Side-chain preferences of an antibody Fv against a bacterial nucleotidyltransferase domain

The antibody Fv examined here covers two helical stretches and their neighbouring loops on a bacterial polymerase beta nucleotidyltransferase domain-containing protein. This surface mixes charged side chains, many of them basic, with exposed hydrophobic ones. All structures and outcomes are computed, so each verdict reflects a prediction about the interface and not a measured affinity.

Target sequence: MTCKLSINEKNMIKKRIKDILSSEEEVQKIVVFGSFLESDMPNDIDIAVFQNSSNDYLPLSMKYRRLLRGLLPTIPYDIVPIHFYAKGSFLEHIKTGDIIFER

Starting Fv: VH: QVQLVQSGAEVKKPGASVKVSCKGSGYTFTGFFMHWVRQAPGQRLEWIGEIFPGQSSTKYNQKFKGRVTLTVDISASTAYMELSSLRSEDTAVYYCARDEEIGGQFVFAVIWGQGTLVTVSS VL: DVVMTQSPLSLPVTPGEPASISCRSSQSFSGGVFVWEINWYLQKPGQSPQLLIYGVSNRFSGVPDRFSGSGSGTDFTLKISRVEAEDVGVYYCMQDNESPATFGQGTKVEIK

Predicted complex (target, then binder):
């Protein structure tokens, strides 16, 4: 239940994230990064959601978290909406991630 | 305290439209999904659709596709459900219901409005 | 659509006795890492539905401990260990793992 994820289970999780979030019109690219890629016992699932809406960070974050409810109730999500024009060192951490969706 | 207060009962003729309102108070209106659910006399509860007010994102039960529109007025903290081309079988009590966050997870339809009776009669 | 089927549809009970309501889904949610989100609601006469149980077995805040939920796969159960007069009404199971969210037919619990 809590910890160890097979490669097949990770692929099922990535597919579900893609299917759910790519249905939202503003979503342009989805990247999974961090310990989920590196460990068979990840502490969380880090998800960068590149989007082109004019909406604020917090409402977008809450919407995406609500949409993903029930995937893994024992593993938290860290969902980061990223605006189209975003800049900064955080983007360097994301570029080694796994792009699971891109329009 | 969190409350959902709905508009009053409506009597309509077949072919007309109805718009039911649901005013939320005691919480951040833009942060929670709002559902609409109906119950015809003696029948089970039936999900109509949902809206996320912060984005006006909607999803509809295919049964109602083309006849239902969900909207919000953020400044009034009010959600609306409009059902068009009414038929006698649309006679029901219509509820709004809000998700709740419990233990870091969202739980479907925890807070309910009082219901709005819509009667469609020829 | 996932069909939720309740049994029995009518359940007359004597106060103080146990009650059990069954709910069966038309499909199982398989996948290893995902779980069913089954809720139970009580609709008392003339009132809106109220949440009793969420996530199969979690009692909502303020719900008496005589109510319990269990189940897995396609079979789910709500139990009331000792029915009280205030427990009368229609009980519904509900799933929201698959869109559209769907409810069972309801089980009318009444004092005989």
């Amino acid at each position: 239940m809590t910890c160890k994820l097979s490669i097949n289970e990770k692929n099922m999780i990535k597919k579900r994230i893609k299917d759910i979030l790519s249905s939202e019109e503003e979503v342009q690219k989805i990247v999974v990064f961090g310990s989920f890629l590196e460990s068979d016992m990840p502490n969380d699932i880090d998800i960068a959601v590149f989007q082109n809406s004019s909406n604020d960070y917090l409402p977008l974050s809450m919407k995406y978290r609500r949409l993903l409810r029930g995937l893994l109730p024992t593993i938290p999500y860290d969902i980061v909406p990223i605006h189209f024009y975003a800049k900064g060192s955080f983007l360097e951490h994301i570029k080694t991630g796994d792009i699971i969706f891109e329009r | 305290q969190v409350q959902l207060v709905q508009s009053g009962a409506e009597v309509k003729k077949p072919g007309a439209s109805v718009k039911v309102s649901c005013k939320g108070s005691g919480y951040t209106f833009t942060g929670f999904f709002m559902h609409w659910v109906r119950q015809a006399p003696g029948q089970r509860l039936e999900w109509i659709g949902e809206i996320f007010p912060g984005q006006s994102s909607t999803k509809y039960n295919q049964k109602f596709k083309g006849r239902v529109t969900l909207t919000v007025d953020i400044s009034a903290s009010t959600a609306y459900m409009e059902l068009s081309s009414l038929r006698s079988e649309d006679t029901a009590v219509y509820y709004c219901a809000r998700d709740e966050e419990i233990g870091g997870q969202f739980v479907f339809a925890v807070i309910w409005g009082q219901g709005t009776l819509v009667t469609v009669s020829s | 659509d996932v069909v939720m089927t309740q049994s029995p549809l009518s359940l007359p009970v004597t106060p103080g006795e146990p009650a059990s309501i069954s709910c069966r889904s038309s499909q199982s949610f398989s996948g290893g890492v995902f779980v069913w989100e089954i809720n139970w609601y009580l609709q008392k006469p003339g009132q809106s539905p109220q949440l009793l149980i969420y996530g199969v077995s979690n009692r909502f805040s303020g719900v008496p401990d005589r109510f319990s939920g269990s189940g897995s796969g396609t079979d789910f159960t709500l139990k009331i260990s000792r029915v009280e007069a205030e427990d009368v009404g229609v009980y519904y199971c509900m799933q929201d793992n698959e869109s559209p969210a769907t409810f069972g037919q309801g089980t009318k619990v009444e004092i005989k």

Residues are numbered sequentially along each chain, without an antibody numbering scheme. Binder residues carry the prefix VH or VL, and unprefixed residues belong to the target. Each mutant is made from and compared with the current lead, initially the starting Fv.

1. VH F52->Y adds a hydroxyl to a CDR-H2 ring that rests against M62 and K63 of the target. Predicted binding is essentially unchanged, and the substitution is not kept. The tyrosine stays on K63 and exchanges the M62 contact for a hydrogen bond to the P59 backbone, apparently an even trade.

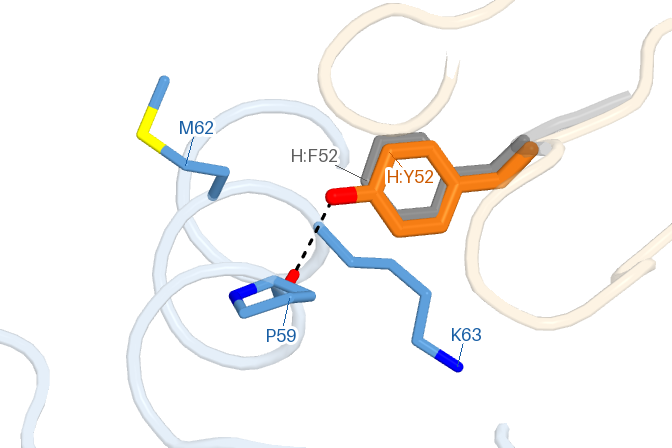
VH F52->Y, with the old side chain in gray, the new one in orange and target residues P59, M62 and K63 in blue. Here and below, any dashes link polar atoms that lie close in one sampled model; the description keeps to bonds found in a majority of the models.

2. VL F29->L alters a CDR-L1 residue that has no stable contact with the target. The mutant scores below the current lead and yields no reliable model of the complex. Direct contacts do not explain this, although the phenylalanine may support the shape of its loop.

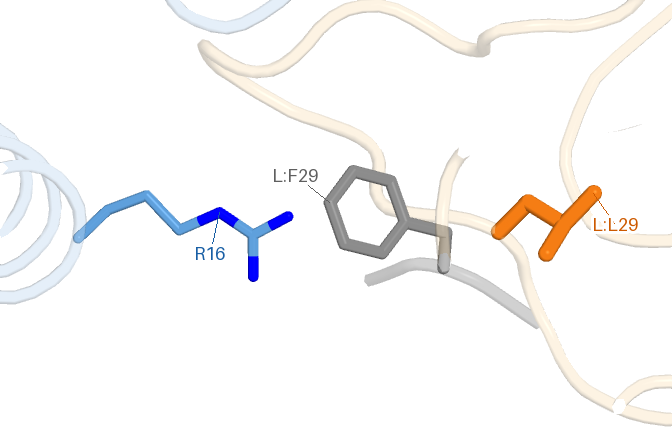
VL F29->L, shown with target R16.

3. VH E101->Q neutralizes a CDR-H3 glutamate that pairs with R65, while VL F34->L replaces a CDR-L1 ring lying against M12, R16 and L71. The calculation disfavors the pair. The binding geometry becomes uncertain, and this mutant alone cannot separate the two effects.

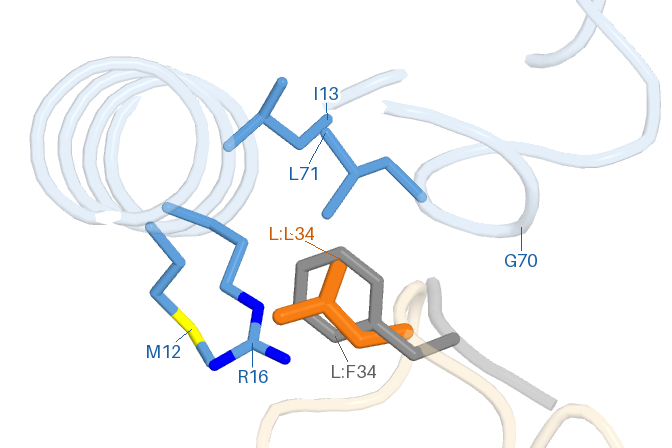
VL F34->L, one of the two substitutions, with target M12, R16 and L71.

4. VL F34->M puts a flexible side chain in place of the ring that contacts M12, R16 and L71. Predicted binding is reduced. No dependable pose emerges, but the result suggests that hydrophobicity alone is insufficient here.

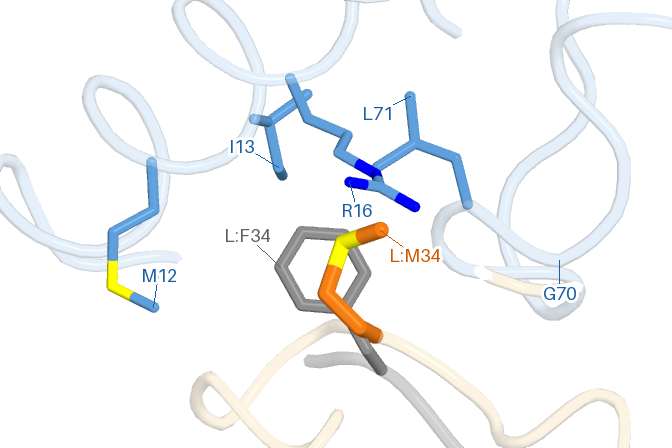
VL F34->M beside target M12, R16 and L71.

5. VL F34->V exchanges the same ring on M12, R16 and L71 for a short, branched side chain. This mutant scores below the current lead. Its placement is unresolved; valine is plausibly too small to span the patch.

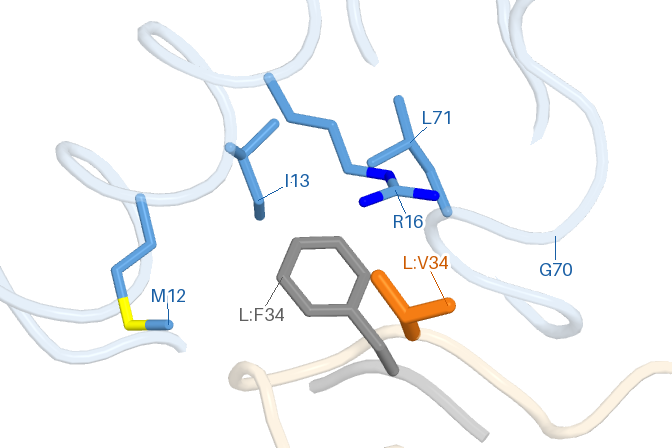
VL F34->V near target M12, R16 and L71.

6. VL V33->A trims a CDR-L1 residue touching E9, I13 and L72, and VL F34->V removes the adjacent ring from M12, R16 and L71. The combination is disfavored by the calculation, with no trustworthy pose. Because VL F34->V is already unfavorable alone, the contribution of the alanine is unknown.

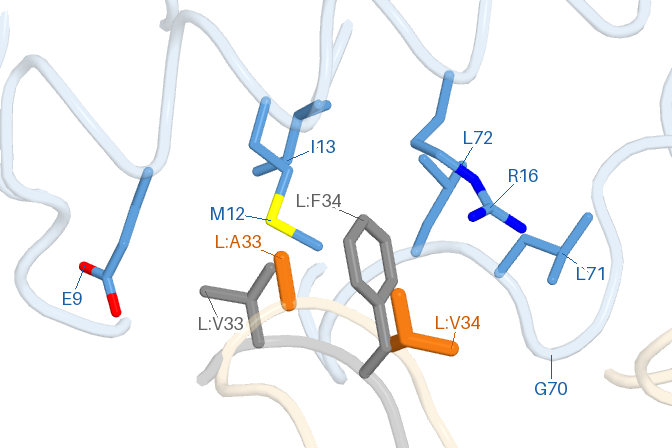
VL V33->A and VL F34->V with target E9, M12, I13, R16, L71 and L72.

7. VL F34->L, now on its own, replaces the ring against M12, R16 and L71. Predicted binding falls, and the complex again cannot be modelled reliably. As methionine, valine and leucine all fall short, this patch probably prefers a broad aromatic face, which can lie along both aliphatic and arginine side chains. The starting Fv remains the current lead.

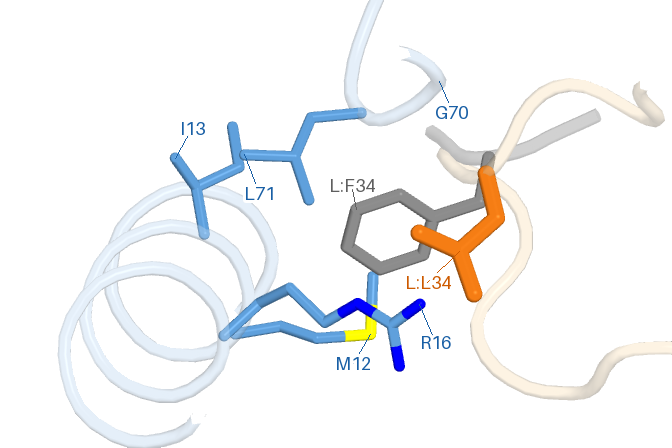
VL F34->L alongside target M12, R16 and L71.

8. VH Q55->D changes a CDR-H2 residue that hydrogen-bonds to N55 and lies against N55 and K63; VH G104->N changes a CDR-H3 glycine whose backbone bonds to R65. The mutant scores far above the current lead and replaces it. VH D55 forms a salt bridge with K63, despite the like charge of nearby E26, and VH N104 keeps the backbone bond. VH F106 also gains contact with M62, and VL E37 with G70. The new charge pair is a plausible cause, but neither substitution is tested alone.

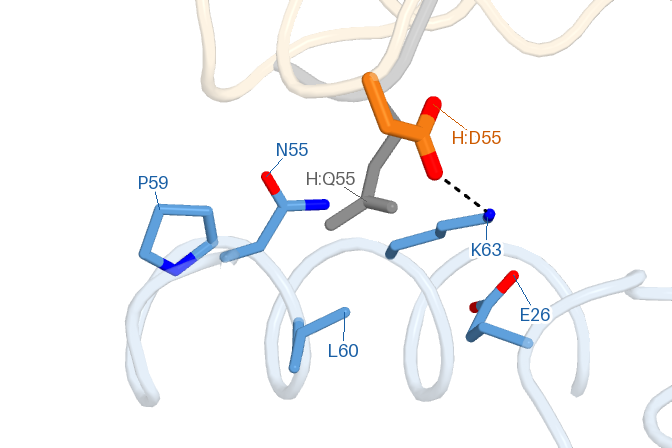
VH Q55->D among target E26, N55 and K63.

9. VH F106->W enlarges a CDR-H3 ring on M62, R65 and R66, and VL V33->L lengthens a residue that touches E9 in the current lead. Predicted binding is reduced, so neither is retained. The tryptophan additionally reaches R69 and the leucine M12 and I13, but VH N104 loses its bond to R65 and VL F34 its contact with M12. The added bulk may displace neighbours, though the responsible substitution is unclear.

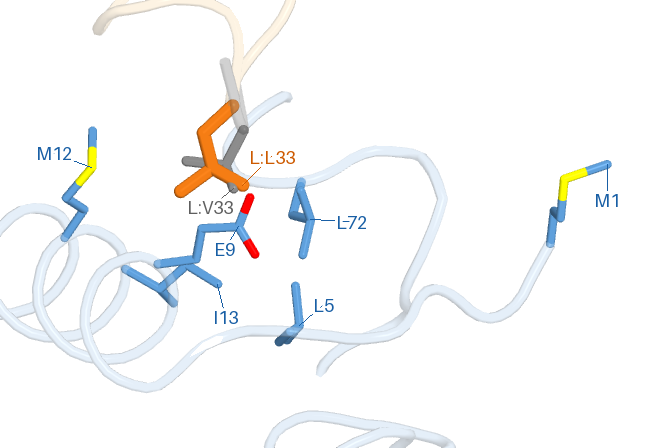
VL V33->L with target E9, M12 and I13.

10. VL E37->L removes the charge from a CDR-L1 residue resting on G70. The calculation favors this mutant, which becomes the current lead. Leucine contacts both R69 and G70, although the VH N104 bond to R65 and the VL F34 contact with I13 lapse. The glutamate makes no salt bridge to the target, so a nonpolar replacement probably covers this loop at a lower cost in desolvation.

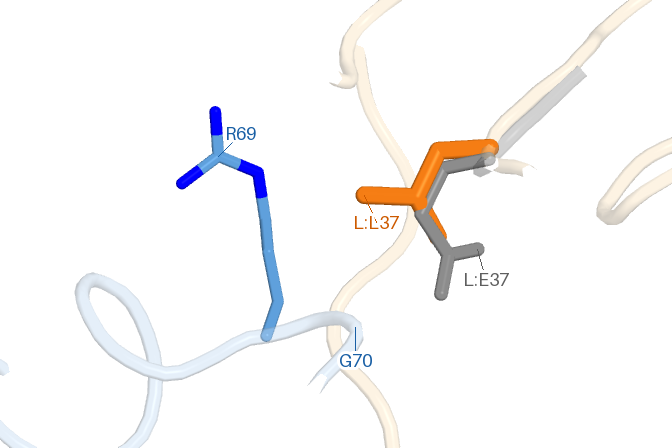
VL E37->L beside target R69 and G70.

11. VH S57->T adds a methyl group to a CDR-H2 serine that hydrogen-bonds to K63. The mutant scores level with the current lead and is set aside. Threonine preserves the bond and adds packing against K63, which seems to contribute little.

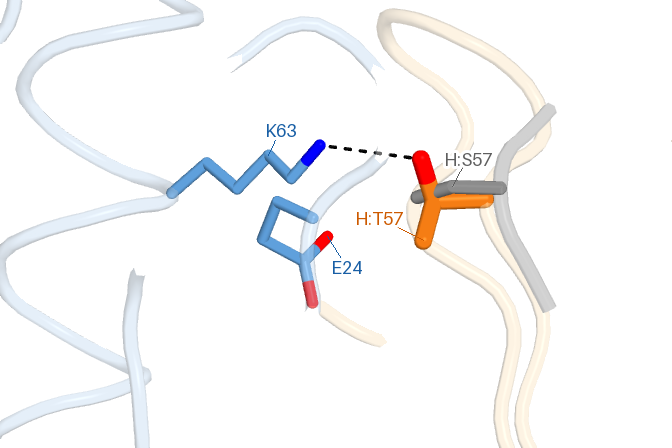
VH S57->T near target E24 and K63.

12. VH G31->L places a side chain on a CDR-H1 position that only grazes M62. Predicted binding improves, and the substitution joins the current lead. Leucine settles against L58, P59 and M62, probably burying hydrophobic surface that glycine leaves open. Contacts gained elsewhere may also help: backbone hydrogen bonds from VH G54 to N55 and from VL N97 to R16, and a salt bridge between VL E98 and R16.

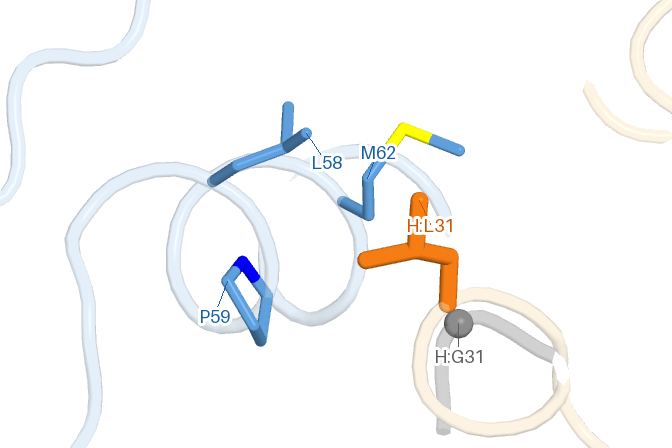
VH G31->L with target L58, P59 and M62.

13. VH E101->L removes the CDR-H3 carboxylate paired with R65. The calculation shows no clear preference, and the current lead stands. Leucine lies against M62, while the salt bridge from VL E98 to R16 also disappears. New nonpolar contact may offset the lost charge pairs.

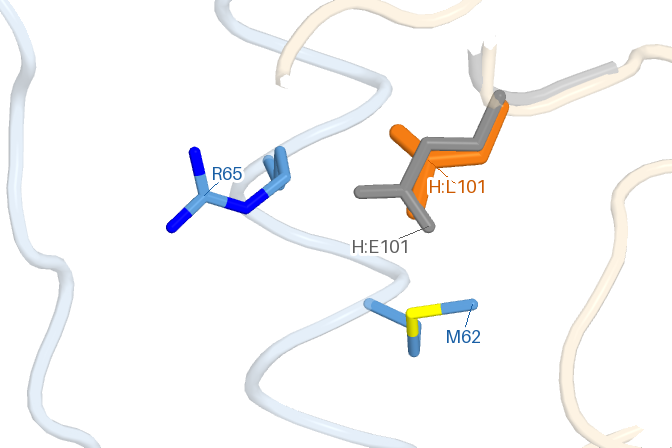
VH E101->L near target M62 and R65.

14. VH D99->S replaces a CDR-H3 aspartate that lies against R66 and forms a salt bridge with it. Predicted binding is sharply reduced, and the aspartate stays. Serine makes no persistent target contact, and VH H35 also loses its hydrogen bond to R66. The aspartate appears both to balance the arginine's charge and to hold it in position.

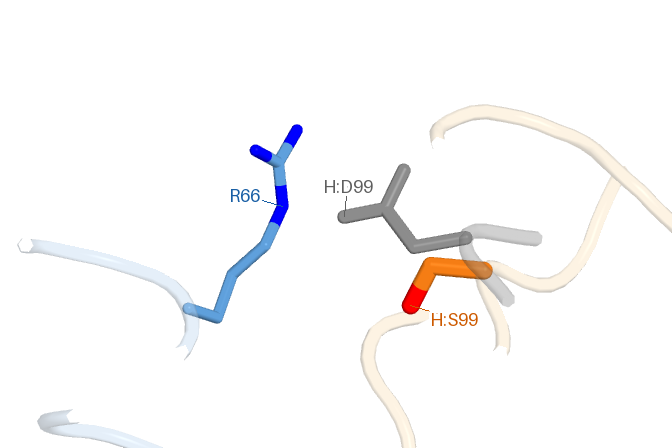
VH D99->S with target R66.

15. VH T30->V alters a CDR-H1 residue in marginal contact with P59, and VH F52->I replaces the ring now on P59 and K63. The pair scores below the current lead and is dropped. Valine remains peripheral and isoleucine touches only K63; VH G54 loses its bond to N55, and VH D55 its packing on K63. Removing the ring may loosen CDR-H2, but that substitution is not isolated.

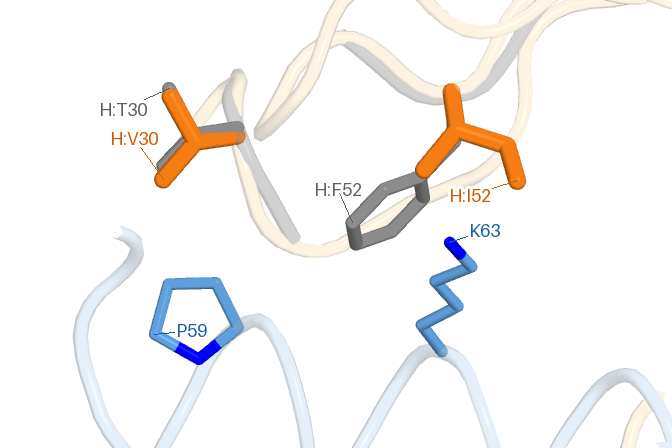
VH T30->V and VH F52->I beside target P59 and K63.

16. VH F52->Y modifies the ring on P59 and K63, while VL F34->W enlarges the one on M12, I13, R16 and L71. Predicted binding is about the same, and neither is adopted. Tyrosine keeps both contacts and bonds to the P59 backbone, whereas tryptophan retains only R16 and L71. Both sites seem to tolerate another aromatic residue, although opposing effects could cancel.

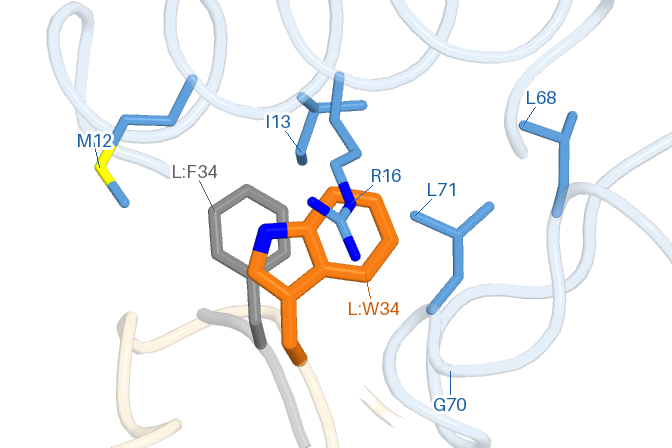
VL F34->W among target M12, I13, R16 and L71.

17. VH E50->R reverses the charge of a CDR-H2 residue that pairs with R66 in the starting Fv but only brushes it in the current lead. The mutant is disfavored by the calculation. The arginine forms a salt bridge with E24, VH L31 and VH F32 gain contacts with R66, and VH F106 reaches R69. However, VH H35 loses its bond to R66, VH G54 its bond to N55, and VH F32 its contact with M62. A positive charge near R66 probably disturbs the arrangement around it.

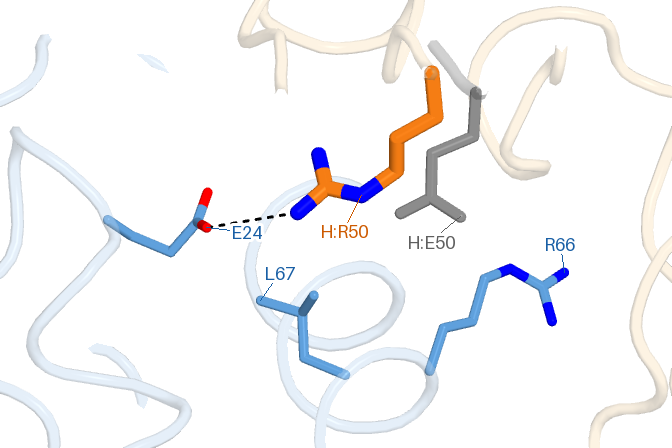
VH E50->R with target E24, R66 and L67.

The best design overall is mutant 12, which carries VH G31->L, VH Q55->D, VH G104->N and VL E37->L. It scores far above the starting Fv, and its interface is predicted with confidence.

Final Fv: VH: QVQLVQSGAEVKKPGASVKVSCKGSGYTFTLFFMHWVRQAPGQRLEWIGEIFPGDSSTKYNQKFKGRVTLTVDISASTAYMELSSLRSEDTAVYYCARDEEIGNQFVFAVIWGQGTLVTVSS VL: DVVMTQSPLSLPVTPGEPASISCRSSQSFSGGVFVWLINWYLQKPGQSPQLLIYGVSNRFSGVPDRFSGSGSGTDFTLKISRVEAEDVGVYYCMQDNESPATFGQGTKVEIK

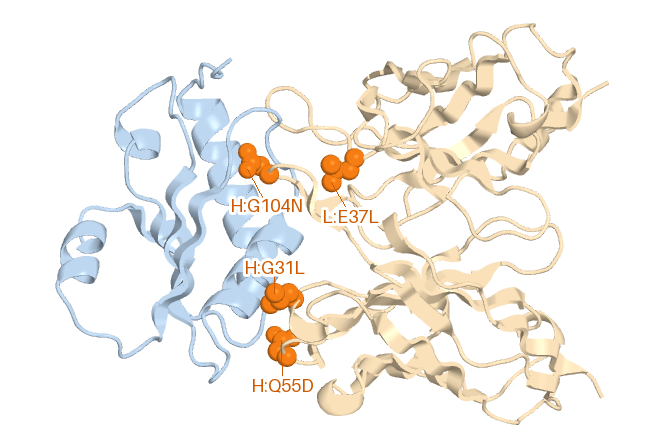
The final complex, with the target in pale blue, the binder in pale orange and the side chains that differ from the start as orange spheres.

The predictions favor a binder that meets this target's basic residues with well-placed acids. The clearest case is VH D99, which holds R66 together with VH H35. VH D55 pairs with K63, though its predicted benefit is seen only alongside VH N104, and VL D96 and VL E98, neither of them varied, pair with R69 and R16. The acid at VH 101, by contrast, is replaceable by leucine.

Around these charges, the calculations favor leucine at VH 31 over L58, P59 and M62, leucine at VL 37 beside R69, and an aromatic ring at VL 34 and probably VH 52. They argue against aliphatic replacements at VL 34, leucine at VL 29, enlarging VH 106 and VL 33 together, a positive charge at VH 50 and, most strongly, losing the carboxylate at VH 99.